Q: The target is a transcriptional repressor from a Saprospiraceae bacterium.

Target sequence: MEIHQLSWKEVLNSRSLKATQVRLKLLQILEQRTSATPYSILLKSMTPVDRVTLYRTLESLLNQGIIHEAYSEHEETYFALCGRECNEVNHNHKHIHFKCIRCNEVTCMHASLQHEIEVPGVEIHHWSIVATGICNHCCKA

Starting nanobody: QVQLVETGGGLVQPGGSLRLSCTASGFTISGKDMTWYRQAPGKQRELVAVIDGKDNEPNYTDSVRGRFTISRDNTKNMVYLQMNSLKPEDTAVYYCNVMLSKSWGQGTQVTVSS

Here is the predicted structure of the unmutated complex.
């Protein structure tokens, strides 16, 4: 309990954010899941934090690169911790966000890309790969 | 594509009222949190109100609580902002948004001026 707060407190302070209880709680919720967390679960788990405070908290953590959107479509946005969900600091070419169409879980998975992505005439600062399919668990069912 | 179109802005005297509308196309708003933001000249865009997609529960920033009312009509795919007791500090361009989308419309100008 205190070890989690201290660890996230140091991360937040390193990004010039105060370690508020709302921020710490949100990060603990994301940390406890092995898959990306849909907004609907965050909303329920963060009760009684009001929606305005929740939106501001999410925006601040997104802007500082502490969390990211792992999957987003008009029905729901999924959030994940940067660097902890994927175990790698290489941001752009070693992980895929995979959504299972049966269970709707979104996971960050490691994949090998054989080549770096290059587009002539541009400077790439970010890319991501989103895949959909049927996960191993749902395939065995 | 997701498209949100804001209408209903205008010039109003302090103490007056306006009702803003947001028409969504390219997706259904049912089940989604919908929000209103505003941006005054020289300031960052700020959250004003949010309405829950599941229970239609509204929430507001302190500066507008008790004066503004967010609502939705899922059958018309529309979101509204009823603004009462308007003050000069409410002068801004108002935008609606879906969840935490980074896609914005042109907004609608609200000017509160004596």
């Amino acid at each position: 309990m205190e070890i989690h707060q201290l660890s996230w407190k140091e991360v937040l302070n390193s990004r010039s954010l105060k370690a508020t209880q709302v921020r710490l709680k949100l990060l603990q919720i994301l940390e406890q899941r092995t898959s990306a967390t849909p907004y609907s679960i965050l909303l329920k788990s963060m009760t009684p934090v009001d929606r305005v405070t929740l939106y501001r908290t999410l925006e601040s953590l997104l802007n500082q690169g502490i969390i990211h959107e792992a999957y987003s479509e008009h029905e729901e946005t999924y959030f994940a911790l940067c660097g902890r969900e994927c175990n790698e600091v290489n941001h752009n070419h070693k992980h895929i966000h995979f959504k299972c169409i049966r269970c709707n879980e979104v996971t960050c998975m490691h994949a090998s890309l054989q080549h770096e992505i290059e587009v002539p005439g541009v400077e790439i600062h970010h890319w991501s790969i989103v895949a959909t399919g049927i996960c191993n668990h749902c395939c065995k069912a | 594509q997701v498209q949100l179109v804001e209408t209903g802005g205008g010039l109003v005297q302090p103490g007056g009222s306006l009702r803003l509308s947001c028409t969504a196309s390219g997706f259904t708003i049912s089940g989604k949190d919908m929000t209103w933001y505003r941006q005054a000249p020289g300031k960052q865009r700020e959250l004003v109100a949010v309405i829950d997609g599941k229970d239609n529960e509204p929430n507001y920033t302190d500066s507008v609580r008790g004066r503004f009312t967010i609502s939705r009509d899922n059958t018309k795919n529309m979101v509204y902002l009823q603004m009462n007791s308007l003050k000069p500090e409410d002068t801004a361009v108002y935008y609606c948004n879906v969840m935490l989308s980074k896609s914005w419309g042109q907004g609608t100008q609200v000017t509160v001026s004596s």

All structures and changes in binding here are computed predictions, with no measurement to confirm them.

What does M99G, in the binder's CDR3, do?

A: Predicted affinity is about the same. Met99 rests against the target's Tyr39, whereas glycine, lacking a side chain, only grazes the target's Tyr55. The methionine contact therefore seems to contribute little. The starting nanobody remains the best design so far.

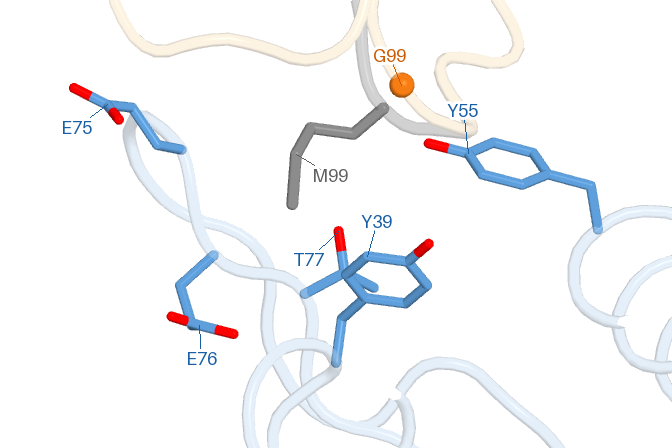
M99G is shown with the old side chain in gray, the new residue in orange and target residues, including Tyr39 and Tyr55, in blue. These views use one predicted model apiece and draw its polar contacts as dashes; the text follows the consensus of the predictions, so the two can differ.

Q: What about N59D, in CDR2?

A: It is expected to help, and it is carried forward. Asn59 only brushes the target's Asp50, Arg51 and Val52. Aspartate sits against Asp50 and Val52 and hydrogen-bonds to the backbone of Arg51 and Val52, while the binder's Thr61 gains a hydrogen bond to the target's Arg56. A carboxylate is a good acceptor for backbone NH groups, which may outweigh repulsion from nearby Asp50.

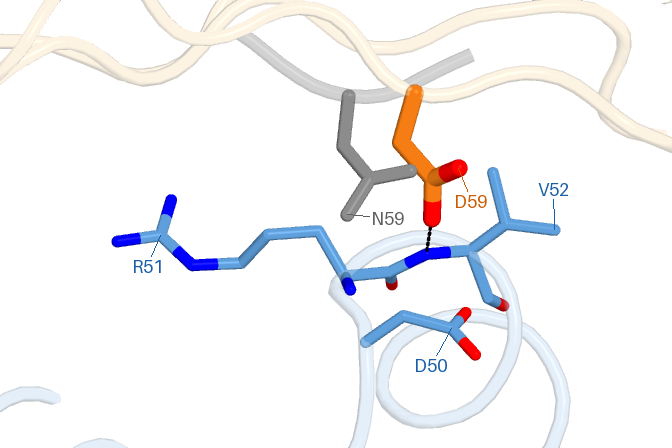
N59D is shown beside the target's Asp50, Arg51 and Val52.

Q: How does S30R in CDR1 fare together with L100F in CDR3?

A: Predicted affinity is higher, so both substitutions stay. Ser30 has no lasting contact, and arginine only skims the target's Glu75. Phe100 keeps leucine's contacts with the target's Tyr55, Leu58 and Phe79 and also reaches Tyr39 and Thr77. The larger ring plausibly fills this aromatic patch better, though the pairing prevents crediting either substitution alone.

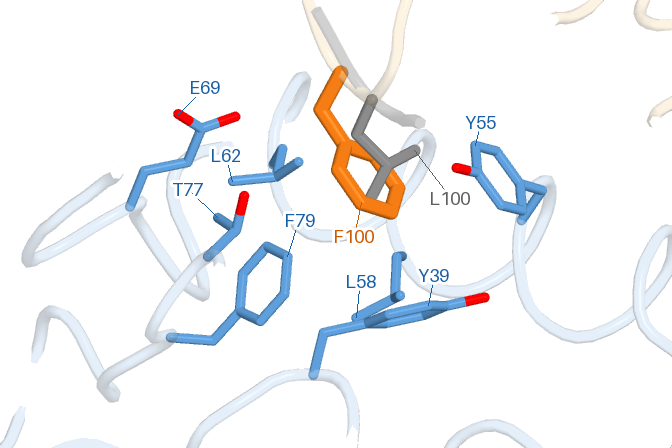
L100F is shown among target residues including Tyr39, Tyr55, Leu58 and Phe79.

Q: And D33Y in CDR1, combined with F100L?

A: The pair is expected to hurt and is dropped. Asp33 forms a salt bridge with the target's Arg51 and a hydrogen bond with its Tyr55; tyrosine trades these for contact with the target's Tyr39. Leu100 loses the target's Tyr39, Leu58 and Thr77 but picks up Glu59, Leu62 and a hydrogen bond from its own backbone to Tyr55. Either substitution could be responsible.

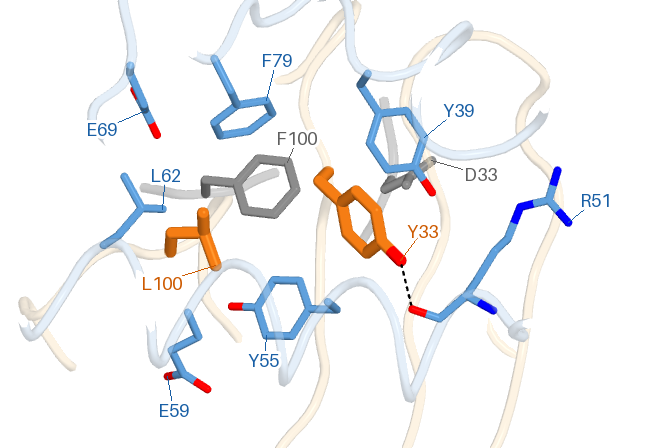
F100L and D33Y are shown with target residues including Tyr39, Arg51, Tyr55 and Phe79.

Q: What happens with D33Y alone?

A: Predicted affinity is lower than for the best design so far, so Asp33 stays. Tyrosine again leans on the target's Tyr39 without the bonds to Arg51 and Tyr55, and the binder's Thr35 and Val50 lose contacts too. This suggests that a small, charged hydrogen-bond acceptor is worth more here than a ring.

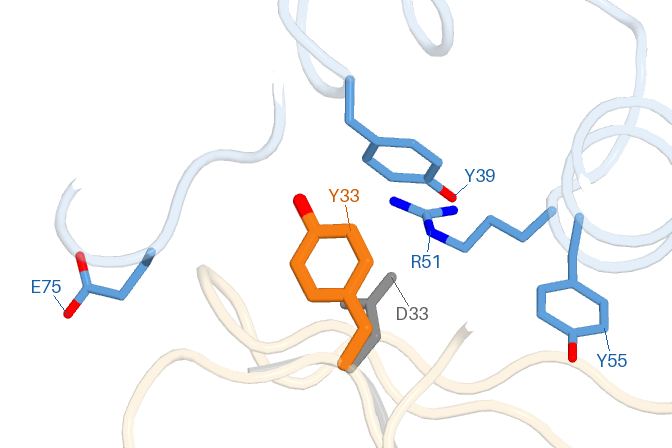
D33Y is shown near the target's Tyr39, Arg51 and Tyr55.

Q: What comes of pairing D59M with M99D?

A: This variant is expected to hurt a great deal, and neither substitution is kept. Met59 touches the target's Asp50 and Arg51 but lacks aspartate's hydrogen bonds to the target backbone. Met99 makes only glancing contacts in the best design so far, while Asp99 lies against the target's Tyr39. The binder's Asp33 also loses its hydrogen bond to the target's Tyr55. Lost bonds and the cost of shielding a charge from water may both contribute.

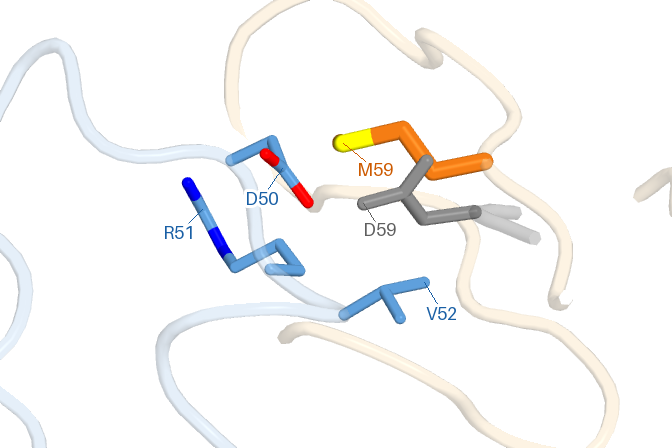
D59M is shown with the target's Asp50, Arg51 and Val52.

Q: How about G31N, in CDR1?

A: Predicted affinity is essentially unchanged, and glycine stays. Gly31 just brushes the target's Glu75, and asparagine finds no steady partner, so there appears to be little to gain or lose.

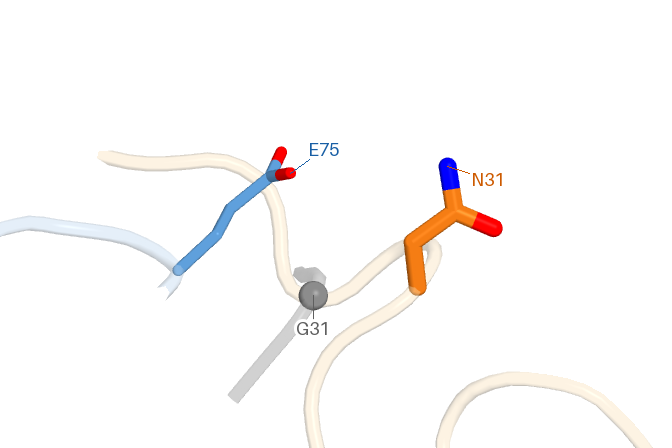
G31N is shown with the target's Glu75.

Q: What is the effect of D52W in CDR2 with F100Y?

A: Together they lower predicted affinity and are set aside. Trp52 lies against the target's Arg51 and Val52 but cannot keep aspartate's salt bridge to Arg51. Tyr100 gains the target's Leu62 while losing Tyr39 and Thr77. The nanobody also shifts: its Asp33 loses the bonds to the target's Arg51 and Tyr55, and its Asp55 pairs with Arg51 instead. Added bulk at either position might cause that movement.

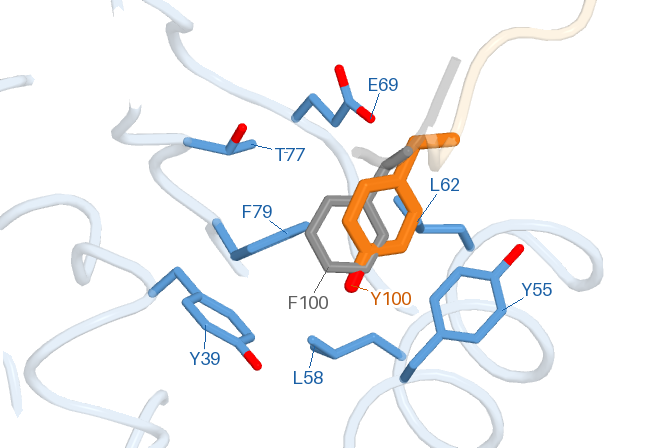
F100Y is shown among target residues including Tyr55, Leu58, Leu62 and Phe79.

Q: And K32P in CDR1 with E57S in CDR2?

A: They are expected to help, and this variant becomes the best design so far. Lys32 scarcely meets the target's His74 and Glu75, whereas proline settles against both. Its rigid ring may also steady CDR1 beside this target loop. Neither Glu57 nor Ser57 holds a target contact, so the contacts cannot explain any share that E57S has in the gain.

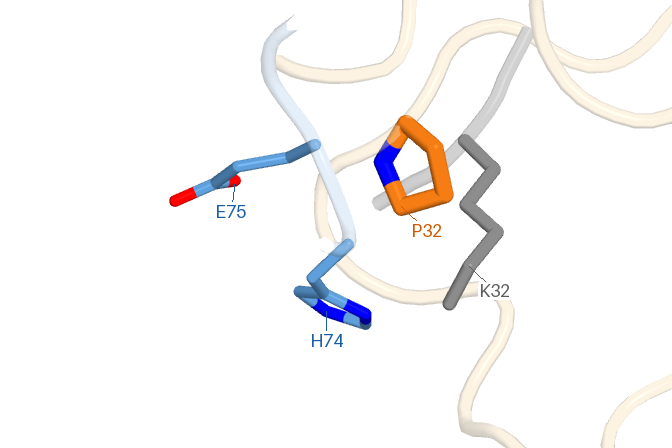
K32P is shown beside the target's His74 and Glu75.

Q: What does D33W do?

A: Predicted affinity is much lower, and Asp33 is retained. Aspartate here hydrogen-bonds to the target's Tyr39 and Tyr55 and forms a salt bridge with Arg51. Tryptophan touches the same residues but makes none of those bonds, and new hydrogen bonds elsewhere do not make up the difference. As with D33Y, polar pairing appears to matter more than covering surface.

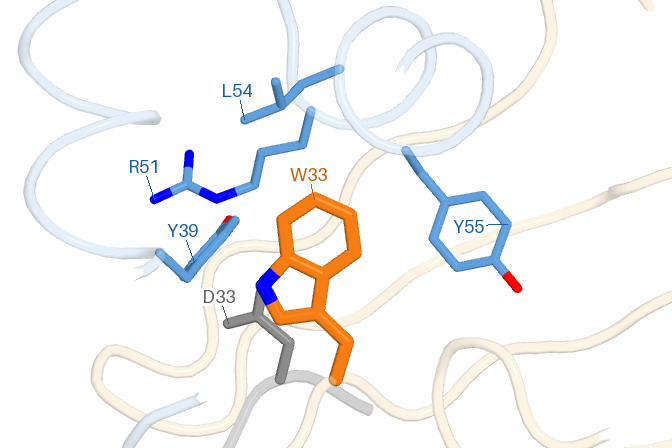
D33W is shown with the target's Tyr39, Arg51, Leu54 and Tyr55.

Q: How does P32L fare with D59I?

A: The combination is expected to hurt badly and is discarded. The nanobody cannot be placed reliably, so its new contacts are unknown. It gives up the proline that meets the target's His74 and Glu75, and isoleucine's side chain cannot hydrogen-bond to the target backbone as Asp59 does. Either change could matter.

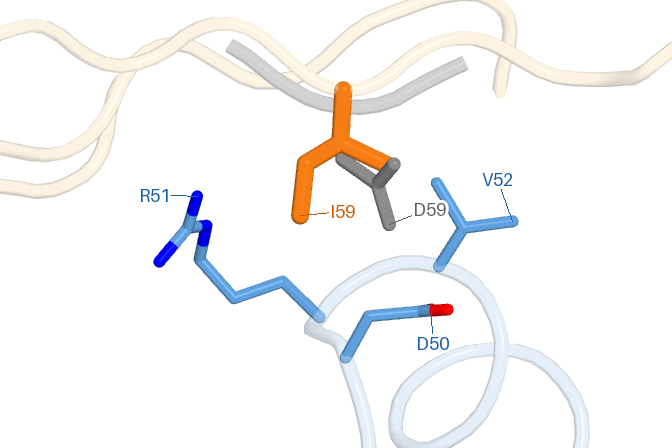
D59I is shown with the target's Asp50, Arg51 and Val52.

Q: What if P32L comes with D52E instead?

A: Predicted affinity is far lower, so the best design so far stands. Again there is no trustworthy binding arrangement to examine. Glutamate keeps the charge that pairs Asp52 with the target's Arg51, but is longer. Leu32 is common to this variant and the previous one, which casts suspicion on it without isolating it.

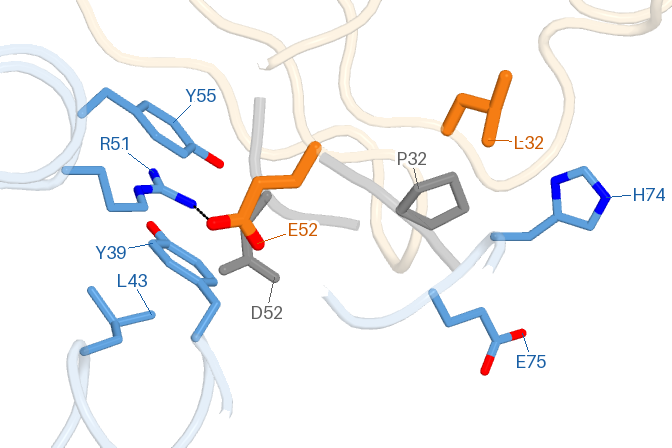
D52E and P32L are shown with target residues including Arg51, His74 and Glu75.

Q: What about D33M and T35W, both in CDR1?

A: They are expected to hurt considerably and are not kept. Met33 touches the target's Tyr39 and Arg51 without aspartate's polar bonds. Thr35 contacts the target's Tyr55, and tryptophan spreads onto Arg51 and Val52 as well. The binder's framework Tyr37 switches its hydrogen bond from the target's Glu59 to Tyr55. The result fits the other Asp33 replacements, though the bulk of Trp35 may add to it.

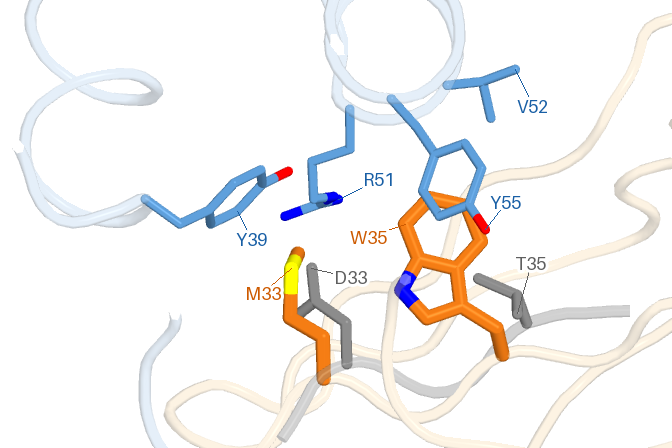
D33M and T35W are shown with the target's Tyr39, Arg51, Val52 and Tyr55.

Q: What does D52S change?

A: It leaves predicted affinity about level, and Asp52 stays. Serine replaces the salt bridge to the target's Arg51 with a hydrogen bond. A small polar side chain seems sufficient here, perhaps because the binder's Asp33 still offers that arginine a negative charge.

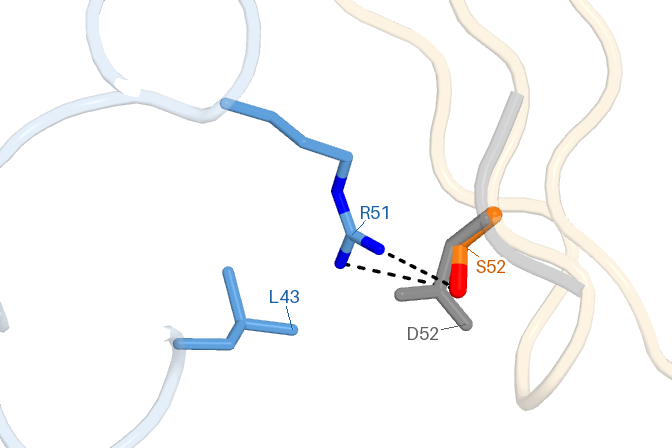
D52S is shown near the target's Leu43 and Arg51.

Q: And V50Q with D52W, both in CDR2?

A: Much lower affinity is predicted, and both are dropped. In the best design so far, Val50 lies against the target's Arg51 and Tyr55, and Asp52 pairs with Arg51. The variant has no dependable placement, so contacts cannot explain the result, though larger side chains might crowd that arginine.

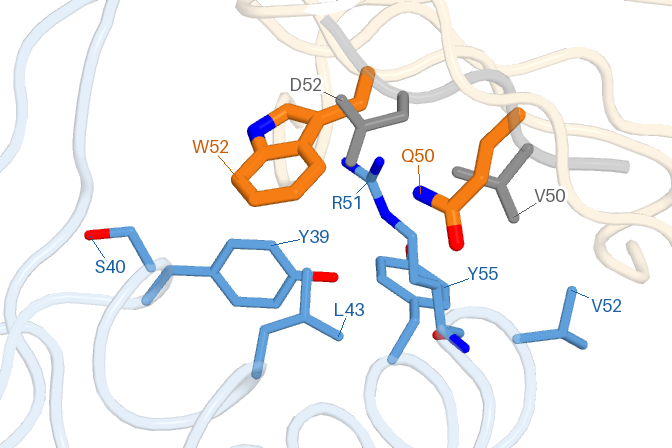
V50Q and D52W are shown with target residues including Arg51, Val52 and Tyr55.

Q: Which design is best overall?

A: It carries S30R, K32P, E57S, N59D and L100F. Its predicted affinity is far higher than the starting nanobody's, with moderate confidence in the modelled interface.

Final sequence: QVQLVETGGGLVQPGGSLRLSCTASGFTIRGPDMTWYRQAPGKQRELVAVIDGKDNSPDYTDSVRGRFTISRDNTKNMVYLQMNSLKPEDTAVYYCNVMFSKSWGQGTQVTVSS

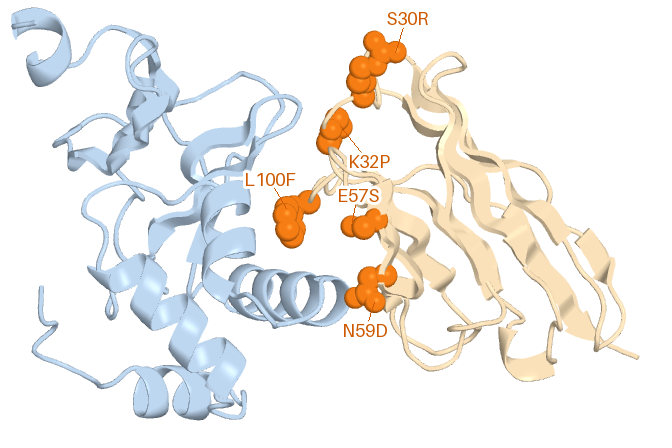
The final complex is shown with the target in pale blue, the binder in pale orange and side chains that differ from the start as orange spheres.

Q: What does this target want from a binder?

A: The predictions favor compact polar residues around the target's Arg51. The binder's Asp33 pairs with that arginine and hydrogen-bonds to the target's Tyr39 and Tyr55. The binder's Asp59 engages the target backbone at Arg51 and Val52 despite a neighboring negative charge, and binder position 52 accepts aspartate or serine.

They also favor phenylalanine at binder position 100, against the target's Tyr39, Tyr55, Leu58 and Phe79, and proline at 32, against its His74 and Glu75, although each arrives with a second substitution. The binder's Thr35, Leu47 and Val50 flank the target's Tyr55, while framework Tyr37 and Thr61 hydrogen-bond to the target's Glu59 and Arg56, respectively.

The clearest thing to avoid is a large, uncharged side chain at binder position 33. On the weaker evidence of paired substitutions, the predictions also disfavor hydrophobic residues at 59, tryptophan at 52 and leucine at 32.